The target was a GNAT family acetyltransferase from Sphingobacterium, and the binder was a minibinder of 70 residues.

Target sequence: MNTLNITYAEISEAELISEIGKKSYWETYPSILTAEQIDFMLNKNYTMEAIKTLMGSGQDFYVLYEDSVAMGFVAVQVKEQTILRIEKLYLLSAAKGKGYGKRLLDFAAQLGKSRDLLKLELNVNRSNPAYHFYLKQGFLVTETVDIPYYDYVLDDYVMQKALQH

Starting binder sequence: MQPFRMTYEQALSLLEFFIENGDEDFPKAIEVLREALAKHKPGDIIDVEYDEDDEEDDQLLDWFADYFFQ

Every structure and every binding outcome described here was computed, and none was measured at the bench.

The first step combined two substitutions in the binder, F4P in its first strand and D58E in its third helix. The double mutant was predicted to bind the target less avidly than the incumbent, which at this point was the starting design, so neither change was kept. No reliable pose was available for either design, so the contacts could not explain the result. One possible factor was the loss of the aromatic ring at position 4, but the pairing left the two changes unseparated.

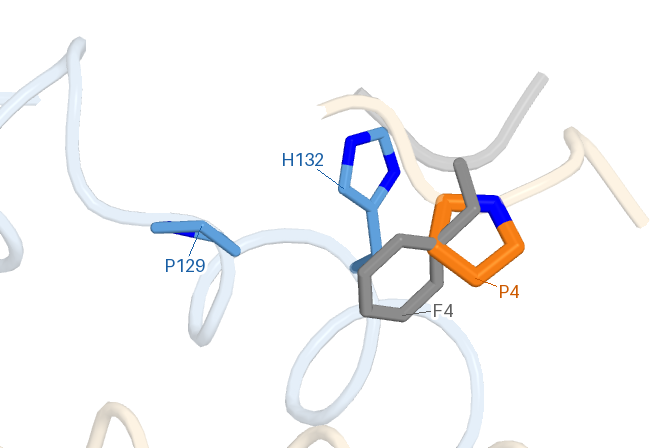
Close-up of F4P, with the old side chain in gray, the new one in orange and the target's P129 and H132 in blue. Each close-up shows one of several predicted models, with close polar atoms joined by dashes; the text follows the consensus of the predictions, so the two can differ.

The next step made three substitutions: R5Y in the first strand, D66K in the third helix and F69P in the loop near the C-terminus. Together they were predicted to impair binding, and the incumbent stayed. Again neither complex could be placed with confidence. D66K reversed a charge, which may have mattered, though the other two changes could equally have been responsible.

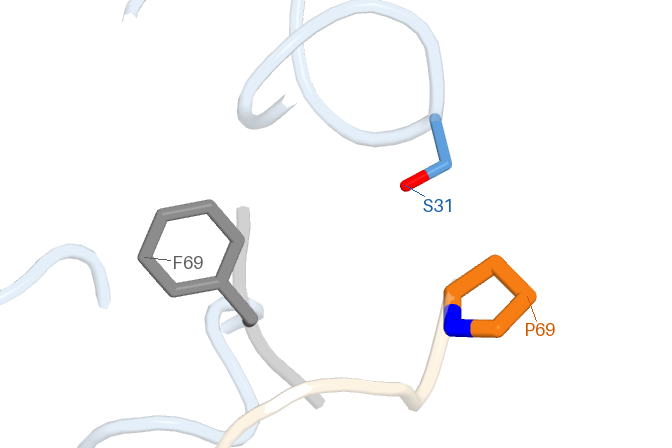
Close-up of F69P, with the old binder laid onto the new pose and the target's S31 drawn.

D58W, L61W and D62Q, all in the third helix, were then introduced together. Binding to the target was expected to be poorer, and the incumbent was retained. The step removed two negative charges and added two bulky indoles to one helix. That is a large disturbance, but without a dependable pose its effect could not be traced to any one residue.

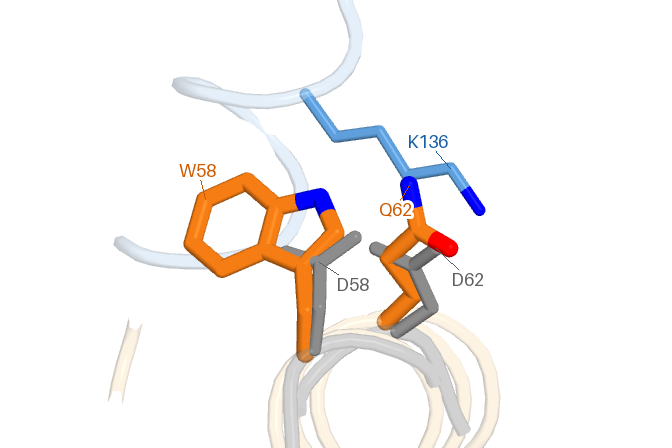
Close-up of D58W and D62Q, with the old binder laid onto the new pose and the target's K136 drawn.

The following step joined Q10A in the first helix, D58E in the third and Q70D at the C-terminal end. This variant was predicted to underperform the incumbent and was set aside. Q10A removed a polar side chain capable of hydrogen bonding, a plausible cost. With no trustworthy pose and three changes at once, the cause remained open.

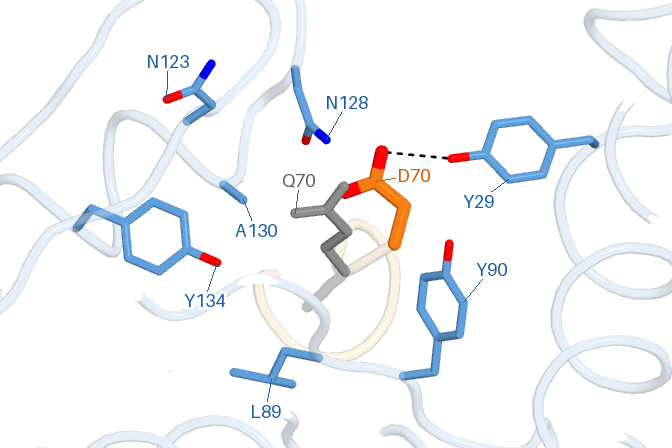
Close-up of Q70D, with the target's Y29, L89, Y90, N123, N128, A130 and Y134 drawn.

D58S and Y67E, both in the third helix, came next. The model judged that the pair lowered binding, so the incumbent was unchanged. One substitution removed a negative charge and the other replaced an aromatic ring with a charged group. Neither residue's contacts could be assigned, and the two effects could not be told apart.

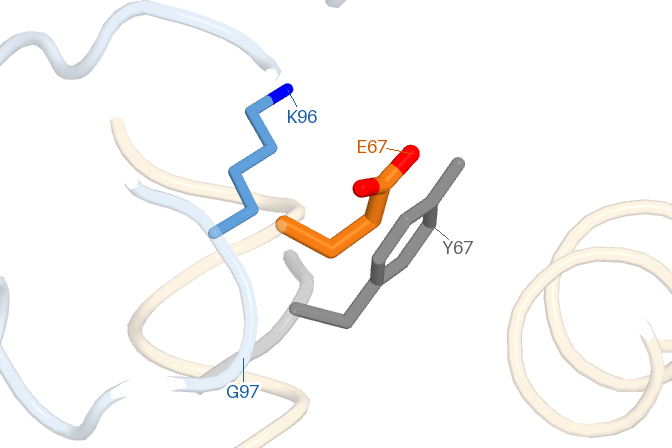
Close-up of Y67E, with the target's K96 and G97 drawn.

Another step paired F68M, near the end of the third helix, with Q70E in the loop beyond it. The pair was predicted to disfavor complex formation, and the incumbent carried on. F68M kept a hydrophobic side chain but gave up its aromatic ring, while Q70E added a negative charge. Either might have contributed, and no confident set of contacts was available to decide between them.

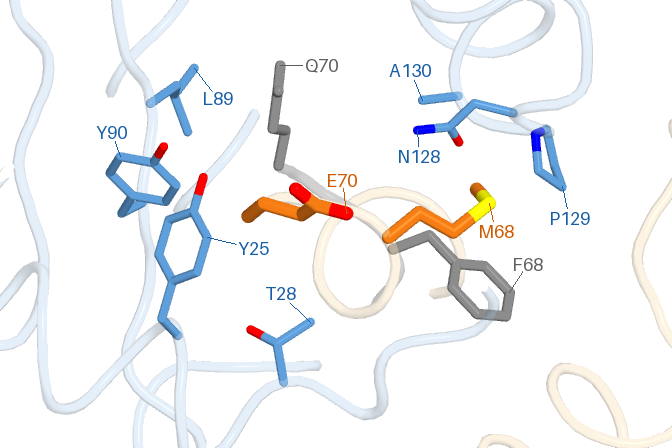
Close-up of Q70E and F68M, with the target's Y25, T28, L89, Y90, N128, P129 and A130 drawn.

Q10I in the first helix and Q70S at the C-terminal end were tested together. The variant was expected to bind the target less avidly than the incumbent, which therefore remained in place. Like Q10A before it, Q10I replaced a polar side chain with one that cannot hydrogen bond, and this may have been unfavorable. The unresolved pose and the accompanying change at position 70 left that as a suggestion only.

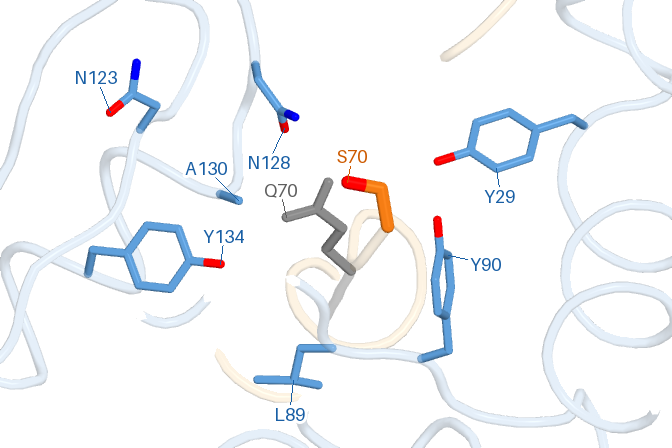
Close-up of Q70S, with the target's Y29, L89, Y90, N123, N128, A130 and Y134 drawn.

The next three substitutions were F17Y in the first helix, and L61A and D66S in the third. They probably impaired binding, according to the prediction, and were not carried forward. L61A reduced hydrophobic bulk and D66S removed a negative charge. Both are credible losses, but the contacts were not resolved well enough to confirm either.

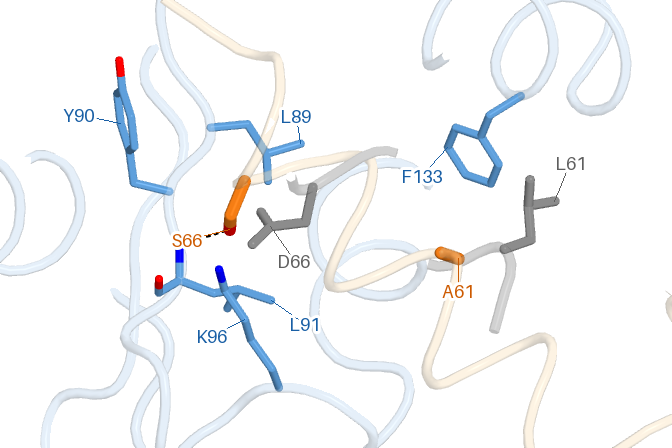
Close-up of D66S and L61A, with the old binder laid onto the new pose and the target's L89, Y90, L91, K96 and F133 drawn.

D66H was then made alone in the third helix. With this substitution, binding was predicted to be poorer, and the incumbent kept D66. Because nothing else had changed, the loss belonged to this position. Histidine is larger than aspartate and lacks its firm negative charge, which may be why it suited the site less well, although no reliable pose showed what D66 was touching.

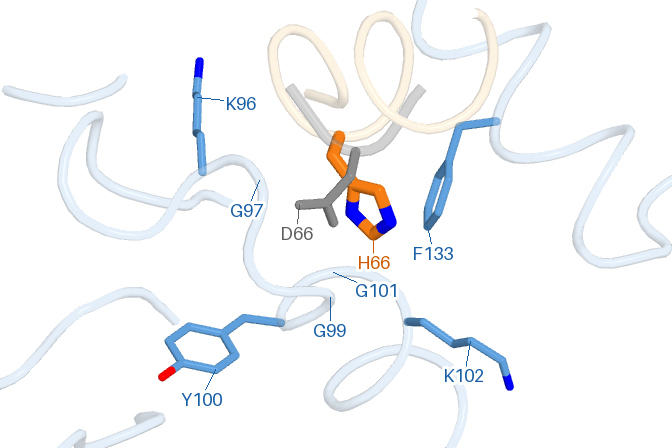
Close-up of D66H, with the target's K96, G97, G99, Y100, G101, K102 and F133 drawn.

F4L was likewise a single substitution, in the first strand. It was predicted to underperform the incumbent, so F4 was retained. Leucine is hydrophobic but not aromatic, which suggests that the ring itself had some value here. The contacts were still too uncertain to test that idea.

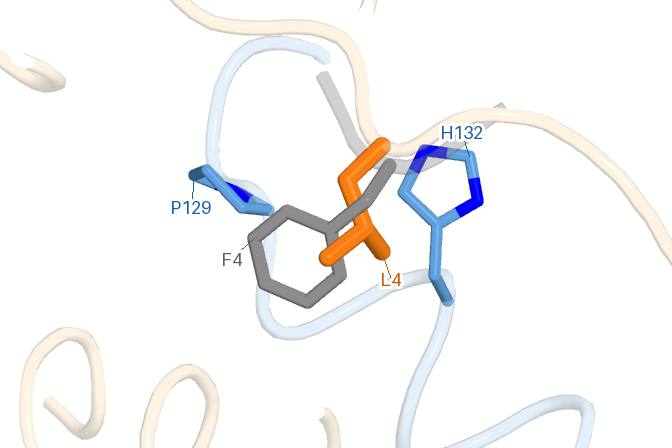
Close-up of F4L, with the target's P129 and H132 drawn.

Q2F, also in the first strand, replaced a polar side chain with an aromatic one. It was predicted to favor complex formation, and the design carrying F2 became the new incumbent. Its pose could now be read, yet F2 itself made no lasting contact with the target. The contacts therefore did not explain the gain.

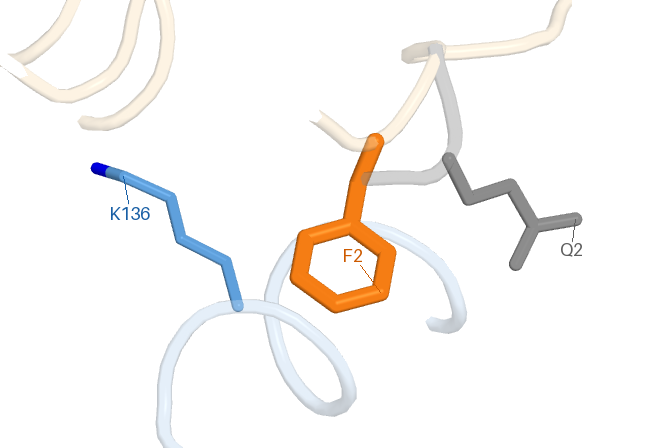
Close-up of Q2F, with the old binder laid onto the new pose and the target's K136 drawn.

In the second strand, Y50L was introduced alone. The prediction was that it lowered binding, and Y50 stayed. In the incumbent, Y50 lay against the target's K136, whereas the leucine variant gave no dependable pose. An aromatic ring can interact favorably with a lysine's positive charge and leucine cannot, which may account for the loss.

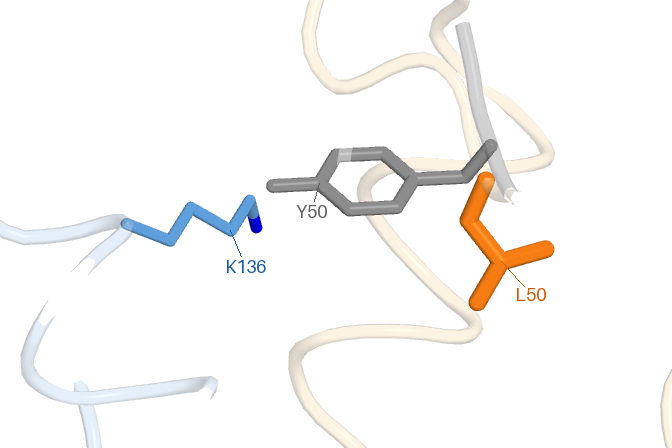
Close-up of Y50L, with the variant laid onto the earlier design's pose and the target's K136 drawn.

D62L changed one residue of the third helix. The mutant was expected to bind the target less avidly than the incumbent, and it was not adopted. D62 had formed a salt bridge with the target's K136, and the variant had no pose clear enough to show what replaced it. Leucine carries no charge and could not have preserved that pairing, a likely reason for the poorer result.

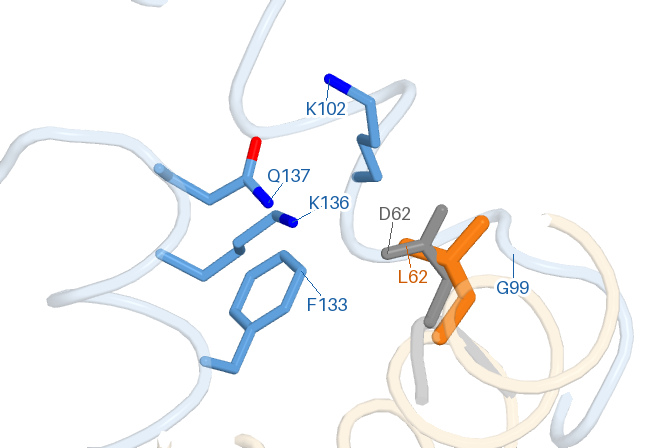
Close-up of D62L, with the target's G99, K102, F133, K136 and Q137 drawn.

F26K exchanged an aromatic residue for a charged one in a binder loop. Binding was predicted to be better, and K26 was carried into the new incumbent. F26 had rested on the target's G97, while K26 made only marginal contact there. Elsewhere, the binder's F18 and D66 came to pack against G97, but W63 lost its hydrogen bond to the G97 backbone, and the backbone of Y67 lost its hydrogen bond to K96. With contacts both gained and lost, the interface gave no clear reason for the improvement.

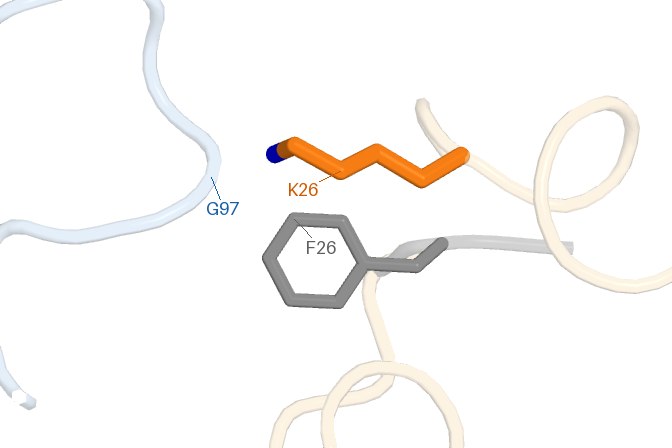
Close-up of F26K, with the target's G97 drawn.

A65V then altered a small residue in the third helix. It was predicted to impair binding severely, by a far larger margin than a marginal loss, and A65 was kept. A65 had sat against the target's F133, and the valine variant yielded no confident pose. Valine is bulkier, so crowding at a close contact is a reasonable inference.

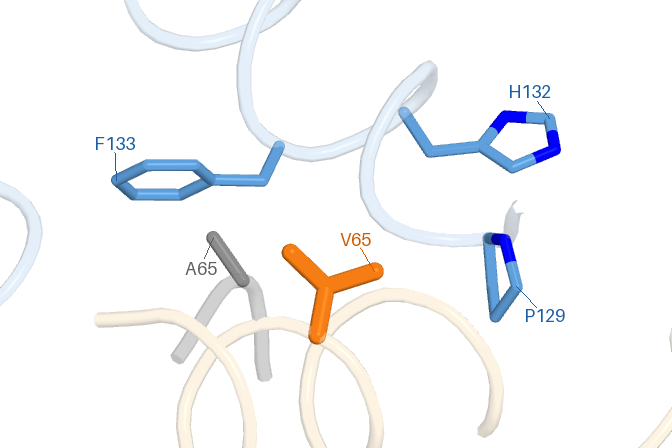
Close-up of A65V, with the target's P129, H132 and F133 drawn.

D66E kept the negative charge in the third helix but lengthened the side chain. The variant was predicted to underperform the incumbent, and D66 remained. The aspartate had packed against the target's L91, K96, G97 and G99 and hydrogen bonded to the backbone of G97, K98, G99, Y100 and G101. Glutamate kept all those hydrogen bonds but packed only on L91, G99 and G101. Around it, F17 gained contact with S93, W63 a hydrogen bond to the G97 backbone, and Y67 a backbone hydrogen bond to K96, while F18 lost G97 and D62 lost K102. The extra length may have fitted the glycine-rich loop less closely.

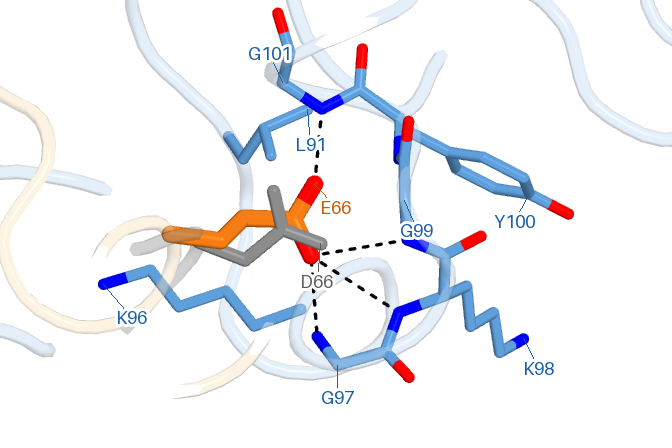
Close-up of D66E, with the target's L91, K96, G97, K98, G99, Y100 and G101 drawn.

D62N in the third helix and F69I in the following loop were made together. The pair was predicted to favor complex formation, and both entered the new incumbent. In the preceding pose D62 packed on the target's K102 instead of pairing with K136, and N62 kept that packing. F69 had touched L89, G101, A130, F133 and Y134, whereas I69 retained only L89, G101 and F133, with the binder's F68 now reaching A130. Isoleucine's smaller side chain may have settled more easily, but the gain could not be assigned to either substitution.

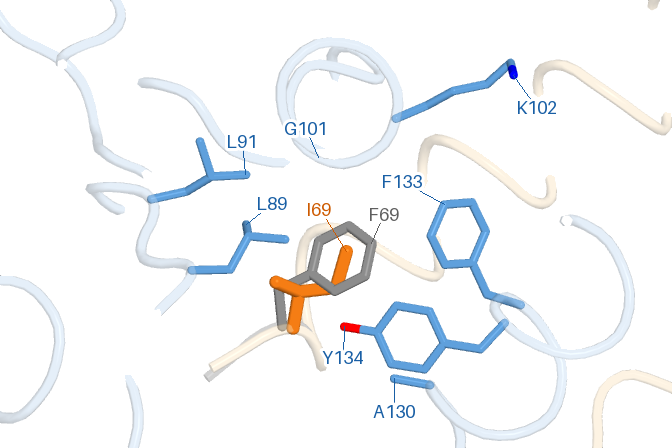
Close-up of F69I, with the target's L89, L91, G101, K102, A130, F133 and Y134 drawn.

Three substitutions followed: F17W in the first helix, D58L in the third and Q70N at the C-terminal end. Binding was expected to be poorer, and the incumbent was left as it was. W17 kept the packing on the target's K96, extended it to G97 and added a hydrogen bond to S93. N70 gained firmer packing on T28 and Y90, in place of light contact with Y29, L89 and Y90. D58, however, lost its salt bridge with K136, and L58 scarcely met that lysine. The missing charge pair was the clearest candidate for the loss, though the three changes were not separated.

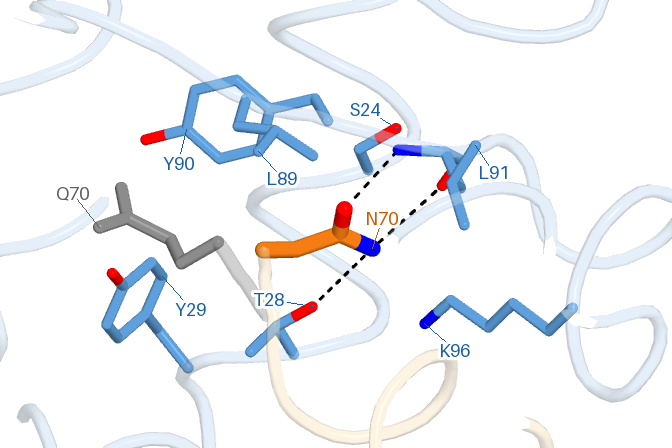
Close-up of Q70N, with the target's S24, T28, Y29, L89, Y90, L91 and K96 drawn.

T7S in the first strand, D23P in a loop and W63A in the third helix were introduced as a set. The triple mutant was predicted to outperform the incumbent, and all three were carried forward. Position 7 had no lasting contact with the target before or after. P23 gained packing on the target's G97 and K98, while A63 kept only G97 of the two residues that W63 had covered. Proline's rigidity may have helped the loop, but no single substitution could be credited.

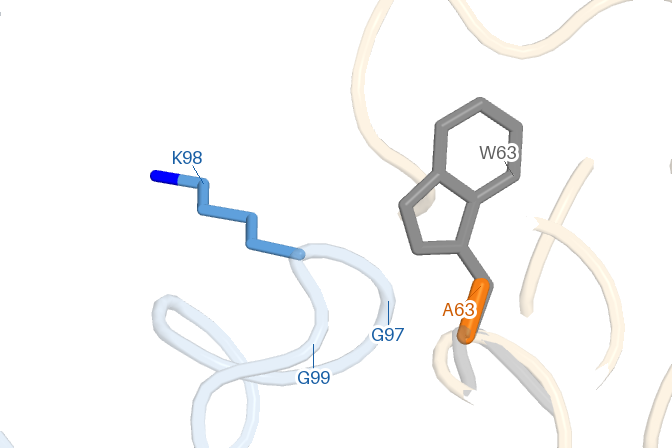
Close-up of W63A, with the target's G97, K98 and G99 drawn.

That triple mutant was the overall best design, and its predicted binding was far better than that of the starting sequence. It carried Q2F, T7S, D23P, F26K, D62N, W63A and F69I, and its modelled interface was confident.

Final binder sequence: MFPFRMSYEQALSLLEFFIENGPEDKPKAIEVLREALAKHKPGDIIDVEYDEDDEEDDQLLNAFADYFIQ

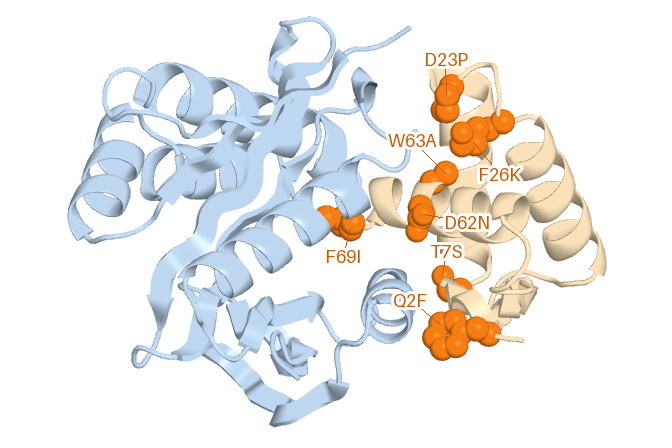
The whole final complex, with the target in pale blue, the binder in pale orange and the side chains that differ from the start shown as orange spheres.

Taken together, the predictions favored a binder whose third helix met the target's glycine-rich loop, K96 to K102, with a short acidic side chain at position 66. There D66 hydrogen bonded to the loop's backbone, and histidine or glutamate, each tested alone, did worse. Lysine and serine also lost, though in combinations. The same helix favored a small residue at position 65, where valine was strongly disfavored beside F133. Alanine at 63 was compatible with the best design, but its own contribution was not isolated.

The target's K136 called for negative charge and aromatic surface. D58 formed a salt bridge with it, and every replacement there accompanied a loss, always alongside other changes. Y50 and F2 packed on the same lysine, and single substitutions favored an aromatic residue at both positions. At position 62, leucine alone was unfavorable, while asparagine was accepted together with F69I, so a polar residue seemed preferable to a greasy one, although glutamine had failed in a combination.

Around P129, the predictions favored phenylalanine at position 4 and, less certainly, the native Q10, which also hydrogen bonded to the S127 backbone. At position 69 isoleucine was workable beside L89, G101 and F133, whereas proline had appeared only in a losing set. The predictions advised against adding bulk at 65, lengthening or neutralizing D66, and giving up the acidic and aromatic partners of K136. They also favored lysine over phenylalanine at loop position 26, for reasons the contacts left unclear.